# Reading an antibody interface with a centipede toxin

Let's begin with an antibody Fv modelled against U-scoloptoxin(16)-Er1a from Ethmostigmus rubripes. Its VH loops lie across the target's strands and an acidic turn, while its VL loops reach from those strands to a neighbouring patch of histidine, tyrosine and proline.

Here is the starting design: VH: QVQLQQSGPRLVRPSQTLSLTCAISGDSITSFGYYSSWIRQSPSRGLEWLGRTKRSSSWNNDYAVSVKSRITVNPDTSRNQFTLQLNSVTPEDTALYYCARLDILKVEIPIWGQGTLVTVSS VL: QSALTQPASVSGSPGQSITISCTGTSSDLGPDAIVSWYQQHPDKAPKVLLYENRFRASGVSSRFSGSKSGNTASLTISGLQAEDQADYHCSSMPNVRTVVFGGGTKLTVL

And here is the target: AEGVKKAGQHKDAELCLGSDGLGHRLDEFWYNDDMCQRFLCFKDDEGIMYEQIANCPIAIAEGDCTLKPGTKGHYPDCCPAVECPPEDQKKRKFKRKCFLVNILTTLLTKLVKNLKKNQQ

Computed backbone of the complex, before any changes:
Amino acid sequence: AEGVKKAGQHKDAELCLGSDGLGHRLDEFWYNDDMCQRFLCFKDDEGIMYEQIANCPIAIAEGDCTLKPGTKGHYPDCCPAVECPPEDQKKRKFKRKCFLVNILTTLLTKLVKNLKKNQQ
Amino acid sequence: QVQLQQSGPRLVRPSQTLSLTCAISGDSITSFGYYSSWIRQSPSRGLEWLGRTKRSSSWNNDYAVSVKSRITVNPDTSRNQFTLQLNSVTPEDTALYYCARLDILKVEIPIWGQGTLVTVSS
Amino acid sequence: QSALTQPASVSGSPGQSITISCTGTSSDLGPDAIVSWYQQHPDKAPKVLLYENRFRASGVSSRFSGSKSGNTASLTISGLQAEDQADYHCSSMPNVRTVVFGGGTKLTVL
């Protein structure tokens, strides 16, 4: 997810005053690794400077998925990640469930036939 | 829907200037966060980024070192298009040329033109 | 010569997983470089698969995943399908002014 806000005015007109309180060149990325954020300053047609902030997406692990912490480093590698089982593993679980239902259905059918014969 | 439509000659003679045009529909060439770019593709070199222009108060250009002495990318706001000029072409400039829009906020190239195969030969 | 090195070809069978590597120098694919991956079918323009090292572009299957470690980025395709047969390109943006590409990898699904 990203945000854009007006940057502060730096004493050097060639620099953008970032939200970190430091001057940054236009068209250069910088990072806050503690918060896992990436920043970029730009200037619009009227000369107003803006700061774009890239934040980690919100990660929610549902179903068979697990939430993994990010690795040490710069955005986006430091973002948490959701790891999910492969699609073919989901298909195997479905086939196994169908196999068990078929076995149970076959056994019940055989049992009903035996009960009918004993009533004979 | 943003689309890029390319036009220009498909045959250029050695030592001449290759000139291609990319028209943008569905968005402005001045839209924040997009770099108007040229990329070419050949069997021997694969994809090769050539350069781009962007709007940030004024037009700013960056070019690949390999072509920097010969390339110009020109925006045209009134026609909502941008051009590639590559001077002094040789047969090694024969390639499929794409215009593309790089999204700097996501750092991806989501929008590509249809491609123009340019042959440089006598 | 491409700035990023990819294997020329990779093959796999339907249902398997494959990984395509993309390696560069520290200046082309170092800690600050931002990697994206593109799929290209014959006679088509490239289509973005992954951006910012590992995020999937809109509409891209969760079978595609990416990672970056050291000067190497990797694209992994799980549950390989016939339609995955295509050329795959990595690109790196080592800074906001420059883009470099790999030489491309032809994936064959057997």
């Amino acid at each position: 997810a990203e945000g854009v806000k007006k940057a502060g005015q730096h004493k050097d007109a060639e620099l953008c005053l970032g939200s970190d309180g430091l001057g940054h060149r236009l068209d250069e990325f910088w990072y806050n690794d503690d918060m896992c954020q990436r920043f970029l300053c730009f200037k619009d047609d009227e000369g107003i400077m803006y700061e774009q902030i890239a934040n980690c997406p919100i990660a929610i692990a549902e179903g068979d998925c697990t939430l993994k912490p990010g690795t040490k480093g710069h955005y986006p590698d430091c973002c948490p990640a959701v790891e999910c089982p492969p699609e073919d593993q989901k298909k195997r679980k479905f086939k196994r469930k169908c196999f068990l239902v078929n076995i149970l259905t076959t056994l019940l059918t055989k049992l009903v036939k035996n009960l009918k014969k004993n009533q004979q | 829907q943003v689309q890029l439509q390319q036009s220009g000659p498909r045959l250029v003679r050695p030592s001449q200037t290759l000139s291609l045009t990319c028209a943008i529909s569905g968005d402005s060439i001045t839209s924040f966060g997009y770099y108007s770019s040229w990329i070419r593709q050949s069997p021997s070199r694969g994809l090769e980024w050539l350069g781009r222009t962007k709007r940030s108060s004024s037009w700013n250009n960056d070019y690949a070192v390999s072509v920097k002495s010969r390339i110009t990318v020109n925006p045209d706001t009134s026609r909502n298009q941008f051009t590639l000029q590559l001077n002094s072409v040789t047969p090694e400039d024969t390639a499929l040329y794409y215009c593309a829009r790089l999204d700097i906020l996501k750092v991806e190239i989501p929008i590509w033109g249809q491609g123009t195969l340019v042959t440089v030969s006598s | 010569q491409s700035a990023l090195t990819q294997p020329a070809s990779v093959s796999g069978s339907p249902g398997q997983s494959i990984t395509i590597s993309c390696t560069g120098t520290s200046s082309d694919l170092g800690p600050d470089a931002i990697v994206s991956w593109y799929q290209q079918h014959p006679d088509k323009a490239p289509k973005v698969l992954l951006y910012e090292n590992r995020f999937r572009a809109s509409g891209v299957s969760s079978r595609f995943s990416g990672s970056k470690s050291g000067n190497t980025a990797s694209l992994t395709i799980s549950g390989l399908q016939a339609e995955d047969q295509a050329d795959y390109h990595c690109s790196s943006m080592p800074n906001v002014r420059t883009v470099v590409f790999g030489g491309g990898t032809k994936l064959t699904v057997l």

Every structure and binding effect we discuss comes from computation, with nothing measured. Numbering is sequential along each chain. Binder residues carry a VH or VL label, and all other numbered residues are the target's.

In the middle, VH Ile104 rests on Leu40, and VH Leu105 on Gln52. VH Lys54 and VH Arg55 form salt bridges with Asp27 and Asp45. VL Glu52 pairs with Arg38, and VL Phe55 lies against Pro57 and Pro76. Each mutant is built from, and compared with, the best design so far, which we call the template.

## VH Y35R and L105H, VL I34A and N53W

Per the model, VH Y35R and L105H with VL I34A and N53W probably impair recognition of the target. VL Trp53 reaches Asp77, but VL Ala34 gives up the packing on Phe29 and Arg38, and VH His105 loses the backbone hydrogen bond to Arg38. VH Arg35 finds no lasting partner. Losses at the centre may outweigh a gain at the edge, and we keep the starting design.

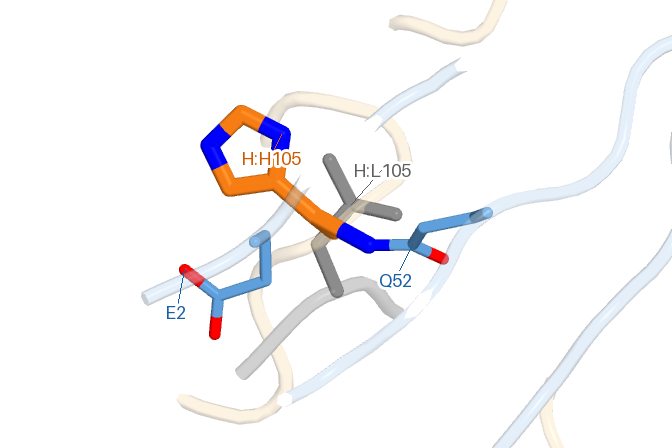
VH L105H beside Glu2 and Gln52, with the old side chain gray, the new one orange and target residues blue. Here and below, any dashes link polar atoms that lie close in one sampled model; some don't hold up in repeat predictions, and the text doesn't count them.

## VH N60S, L102F and V107A, VL D32S

VH N60S, L102F and V107A with VL D32S are about neutral for predicted affinity. The three VH positions have little contact to lose, while VL Ser32 drops a hydrogen bond to His74. The salt bridge from VL Glu52 also goes, perhaps offset by VH Phe32 spreading onto Leu40 and Gln52. The template stays.

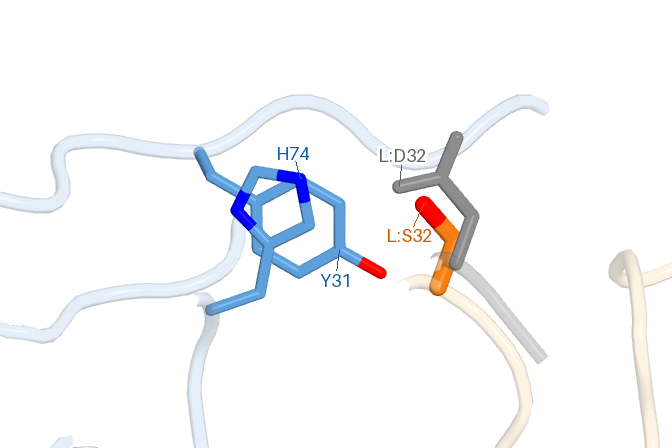
VL D32S beside Tyr31 and His74.

## VH K54N

Carrying VH K54N, the modelled complex appears about as stable as the template. Asparagine loses the salt bridge to Asp27, but VL Arg97 takes up that acid, which may compensate. We keep the lysine.

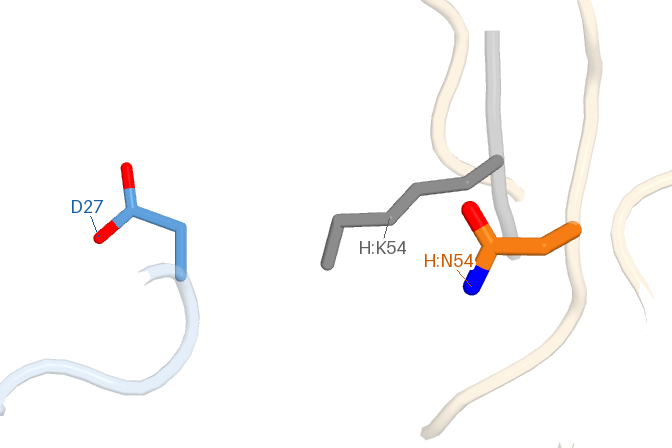
VH K54N beside Asp27.

## VH L105F

The binder bearing VH L105F is predicted to engage the target more tightly than the template does. This CDR-H3 residue keeps its backbone bond to Arg38 and its contact with Gln52, and now reaches Phe42 as well. The larger ring plausibly covers more of this nonpolar surface. We carry it forward.

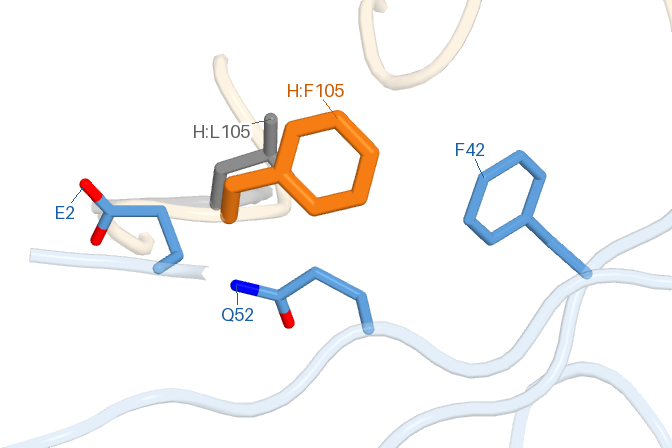
VH L105F with Glu2, Phe42 and Gln52.

## VH F32R

In predicted binding, the VH F32R mutant is essentially unchanged. Arginine in CDR-H1 still lies on Phe42 and extends to Asp44 and Tyr50, while VH Arg55 loses its salt bridge to Asp45. That looks like an even trade, and we leave it aside.

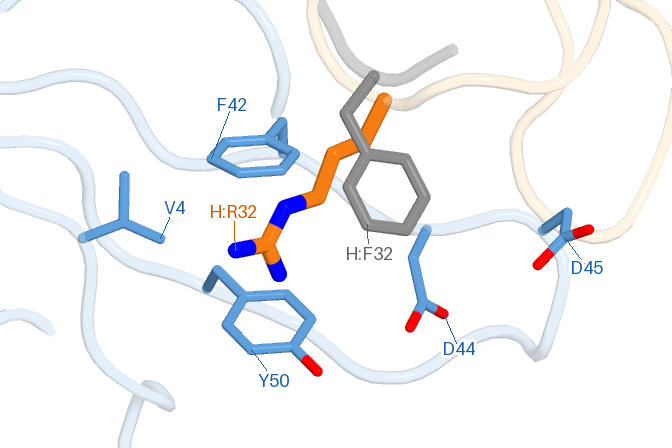
VH F32R near Phe42, Asp44 and Tyr50.

## VH F32I

Per the model, VH F32I leaves recognition about intact. Isoleucine covers Phe42 as phenylalanine does, suggesting that this contact needs no aromatic ring. The template stands.

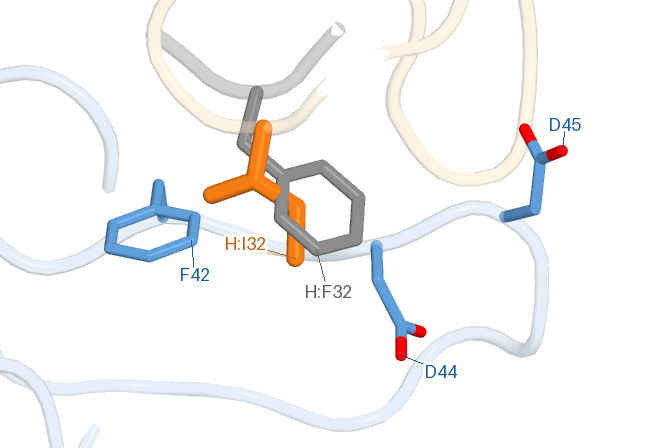
VH F32I near Phe42, Asp44 and Asp45.

## VH F32I, L102F and F105L, VL D32S

Together, VH F32I, L102F and F105L with VL D32S are roughly neutral for computed affinity. VH Ile32 touches Phe42 and Asp44, VH Phe102 has no steady partner, and VL Ser32 loses the His74 bond. Notice that VH Leu105 reaches Phe42 in this setting, which may explain why removing the ring shows no net cost. We retain VH Phe105.

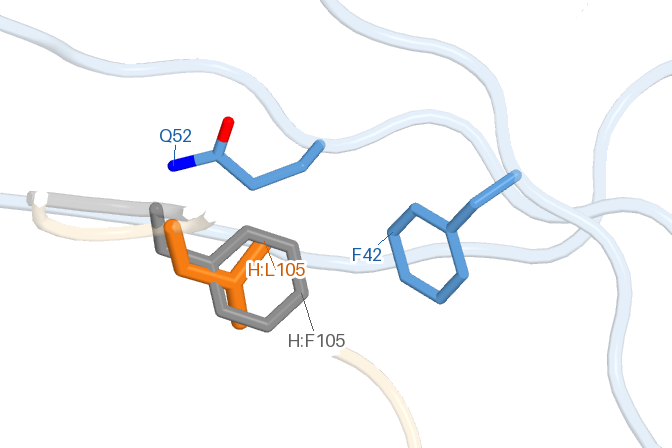
VH F105L with Phe42 and Gln52.

## VL R54M

With VL R54M, the predicted complex looks about as stable as the template. Arginine's hydrogen bonds to the backbone of Pro76 and Cys79 give way to methionine resting on Pro76. Nonpolar contact seems able to stand in for those bonds, and the template holds.

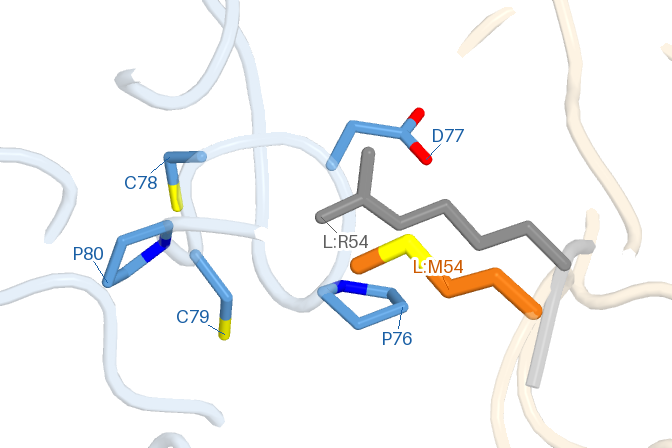
VL R54M along the target stretch from Pro76 to Pro80.

## VH P110D

The binder bearing VH P110D is expected to hold the target more tightly than the template does. Yet neither residue at this CDR-H3 position makes a lasting target contact. The pose shifts: VH Tyr35 bonds to Asp27, the backbones of VH Ser57 and Asp45 pair up, and VH Arg55 loses its salt bridge. Replacing a rigid proline may let the loop settle differently, though the contacts do not establish the cause. This becomes our template.

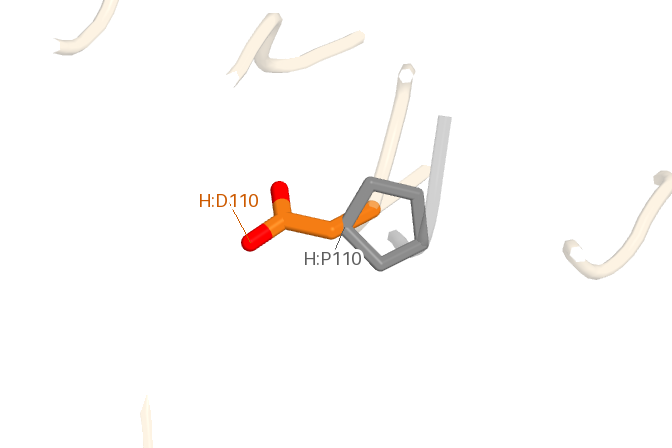
VH P110D, with no target residue close enough to draw.

## VH F32T and K54R, VL P31R and V96T

Binding-wise, the mutant with VH F32T and K54R plus VL P31R and V96T is predicted to be much the same. Both VH positions keep their partners. VL Arg31 gains a salt bridge to Asp33, while the more polar VL Thr96 loses valine's contact with Leu40. These effects may cancel, and we keep the template.

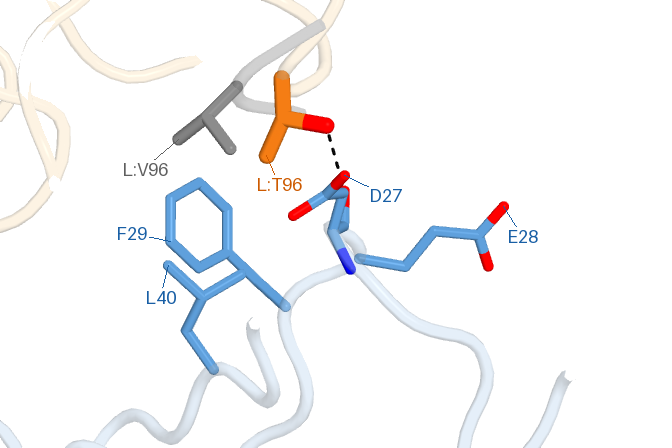
VL V96T with Asp27, Glu28, Phe29 and Leu40.

## VH F32K, VL P31Y, R54I and N95K

Per the model, VH F32K with VL P31Y, R54I and N95K severely impairs recognition. VH Lys32 adds contact with Tyr50, and VL Tyr31 lies on Gly73 and His74. But VL Ile54 cannot make arginine's bonds to the backbone of Pro76, Asp77 and Cys79, and VL Lys95 leaves Glu28. Since methionine sheds similar bonds harmlessly, we cannot simply blame the isoleucine. The set is dropped.

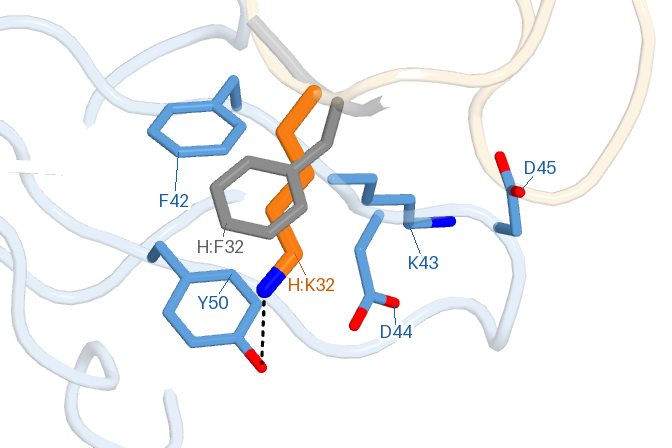
VH F32K near Phe42, Asp44 and Tyr50.

## VH F32Q and S56Y, VL F55L and V96N

VH F32Q and S56Y with VL F55L and V96N sharply reduce predicted affinity. The pose shifts, with bulky VH Tyr56 meeting Leu26 and Asp27 instead of Lys43, and VH Gln32 bonding to Asp45. VL Leu55 loses Pro57, and VL Asn96 loses Leu40. The new hydrogen bonds apparently fail to repay the disturbed packing, so none of this goes forward.

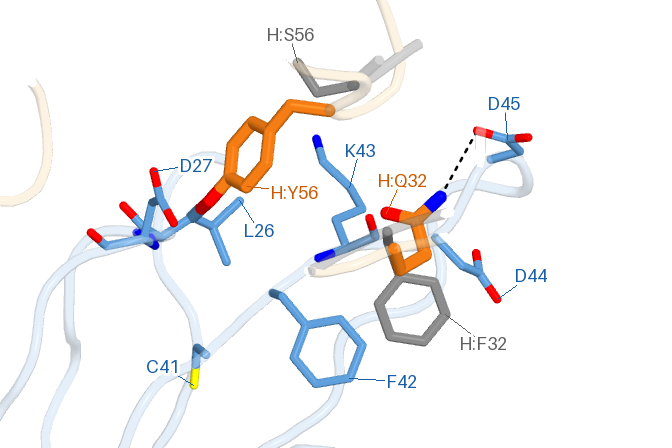
VH S56Y and F32Q near Leu26, Asp27, Phe42, Lys43 and Asp45, with the old binder laid onto the new pose.

## VL P31R

Carrying VL P31R, the computed complex is about as stable as the template. Arginine keeps the backbone bond to His74, adds further contact with it, and pairs with Asp33. Meanwhile VL Ile34 leaves Arg38 and VL Arg54 leaves Pro76, possibly cancelling the benefit. The template is unchanged.

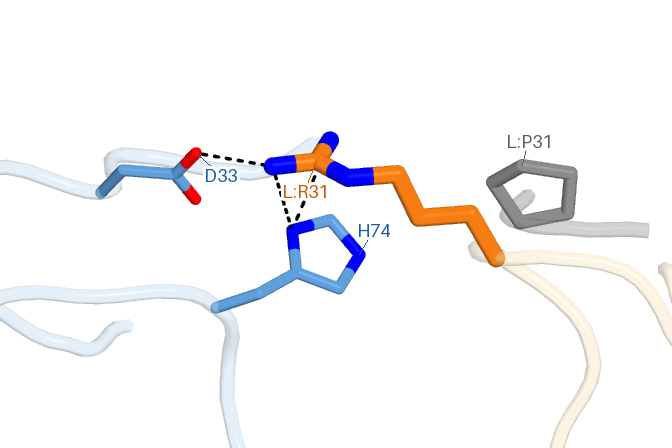
VL P31R with Asp33 and His74.

## VL P31A, E52F, R54W and F55I

The binder bearing VL P31A, E52F, R54W and F55I is predicted to engage far less tightly than the template does. It cannot be placed reliably on the target, so we have no new contacts to read. The changes do remove the acid that pairs with Arg38 and the ring that spans Pro57 and Pro76, making disruption of CDR-L2 a reasonable guess. We discard this mutant.

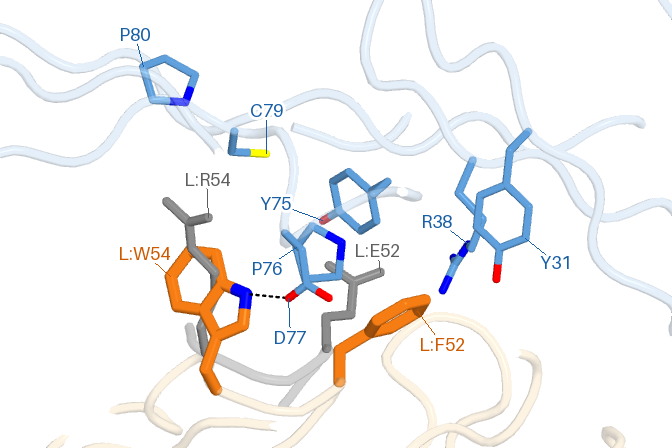
VL R54W and E52F with Arg38, Tyr75, Pro76 and Cys79.

## VH S57H, VL D32T, F55W and V96R

In modelled binding, the mutant with VH S57H and VL D32T, F55W and V96R is impaired. VL Trp55 keeps both prolines and adds Tyr75 and Cys79. However, three backbone hydrogen bonds disappear: VH His57 loses the one to Asp45, VL Thr32 to Tyr31, and VL Arg96 to Asp27. Those losses may dominate, and the template stays.

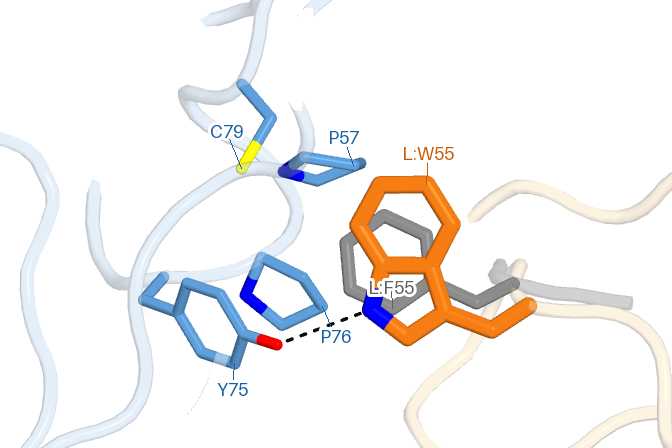
VL F55W with Pro57, Tyr75, Pro76 and Cys79.

## VL P94T

Per the model, VL P94T leaves recognition essentially intact. Both proline and threonine merely graze Phe29, so this CDR-L3 side chain probably contributes little directly. We keep proline.

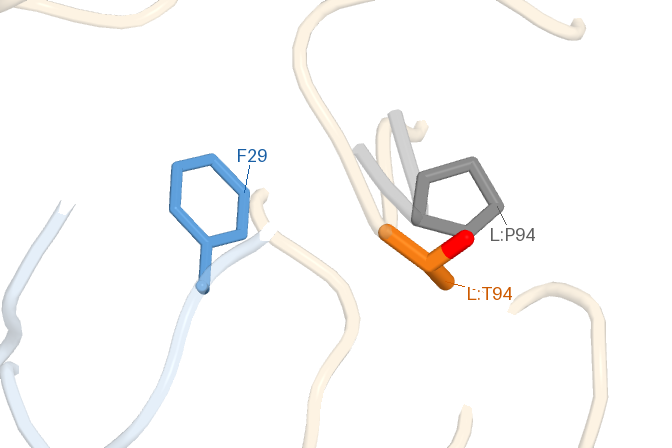
VL P94T beside Phe29.

## VL D32Y

The VL D32Y substitution is about neutral for predicted affinity. Tyrosine preserves the backbone bond to Tyr31 and leans on His74 where aspartate makes a hydrogen bond. Either way of meeting the histidine seems acceptable, and aspartate remains.

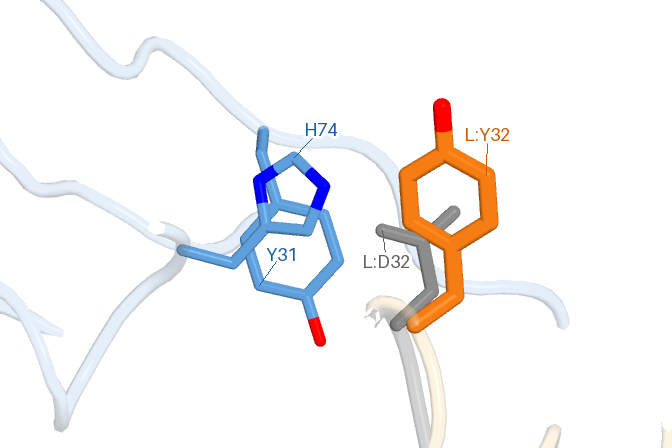
VL D32Y with Tyr31 and His74, the old binder laid onto the new pose.

## VH F32T and K54R, VL P31R and R54M

Carrying VH F32T and K54R with VL P31R and R54M, the modelled complex appears slightly more stable than the template. VH Thr32 keeps Phe42 and Asp44 and bonds to the backbone of Asp45, while VH Arg54 maintains the Asp27 salt bridge. VL Arg31 engages Asp33 and His74, and VL Met54 rests on Pro76.

Three of these changes also appear in the neutral mutant containing VL V96T, and each VL change here is neutral when tried alone. The small gain therefore belongs to the combination, and all four go forward.

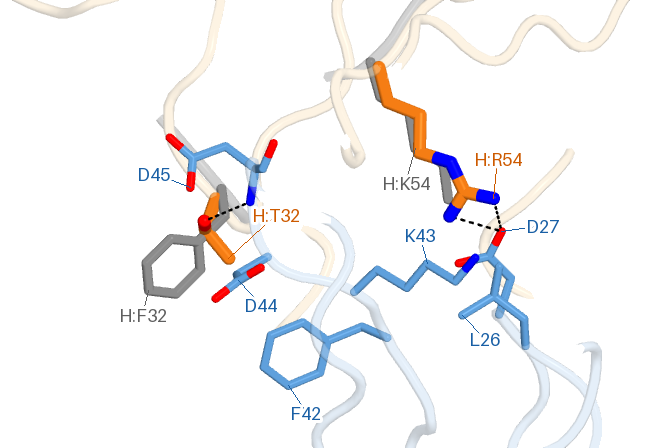
VH F32T and K54R near Asp27, Phe42, Asp44 and Asp45.

## VH R54H

The binder bearing VH R54H is predicted to engage about as tightly as the template does. The shorter, largely uncharged histidine loses the Asp27 salt bridge, and so does nearby VH Arg52. As with asparagine, the bridge seems dispensable, perhaps because other residues also hold Asp27. We keep arginine.

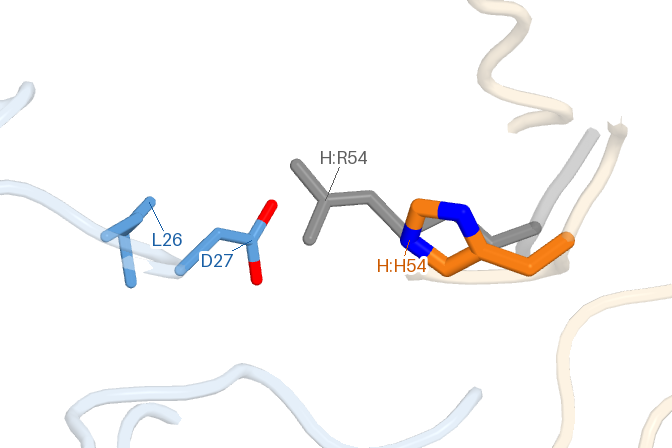
VH R54H beside Leu26 and Asp27.

## VH F32T, K54R, L105F and P110D with VL P31R and R54M

Our best design carries these six changes and is predicted to bind far better than the start, with a confidently modelled interface.

Here is its sequence: VH: QVQLQQSGPRLVRPSQTLSLTCAISGDSITSTGYYSSWIRQSPSRGLEWLGRTRRSSSWNNDYAVSVKSRITVNPDTSRNQFTLQLNSVTPEDTALYYCARLDIFKVEIDIWGQGTLVTVSS VL: QSALTQPASVSGSPGQSITISCTGTSSDLGRDAIVSWYQQHPDKAPKVLLYENMFRASGVSSRFSGSKSGNTASLTISGLQAEDQADYHCSSMPNVRTVVFGGGTKLTVL

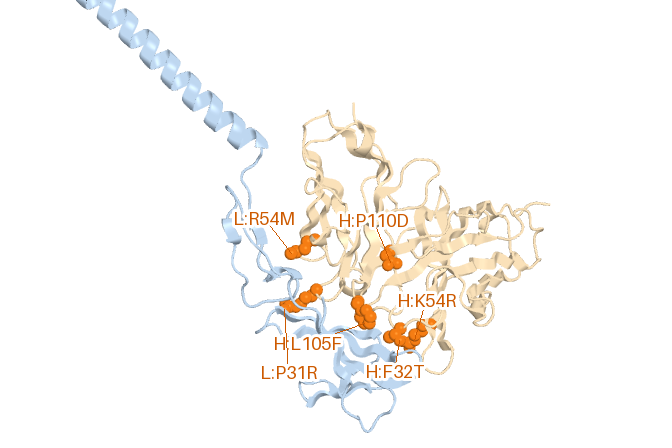
The whole final complex, with the target pale blue, the binder pale orange and side chains that differ from the start as orange spheres.

So what does this target want? At the centre, the predictions favor nonpolar cover for Phe29, Leu40 and Phe42, supplied by VL Val96, VH Ile104 and VH Phe105. They also favor aspartate over proline at VH position 110, apparently for an indirect effect on the pose. Beside the centre, they favor keeping an acid at VL position 52 facing Arg38, and an aromatic ring at VL position 55 over Pro57 and Pro76, though that evidence comes only from combined changes.

There is more freedom elsewhere. VH position 32 accepts phenylalanine, isoleucine, arginine or threonine against Phe42, and VH position 54 can do without its charge. Threonine and arginine at those two positions, with VL Arg31 toward Asp33 and VL Met54 on Pro76, give a slight predicted edge as a group.

Finally, the predictions argue against combinations that strip packing from the strands, rebuild CDR-L2 wholesale, or break the backbone bonds to Asp27, Tyr31 and Asp45, even when they add contacts somewhere else.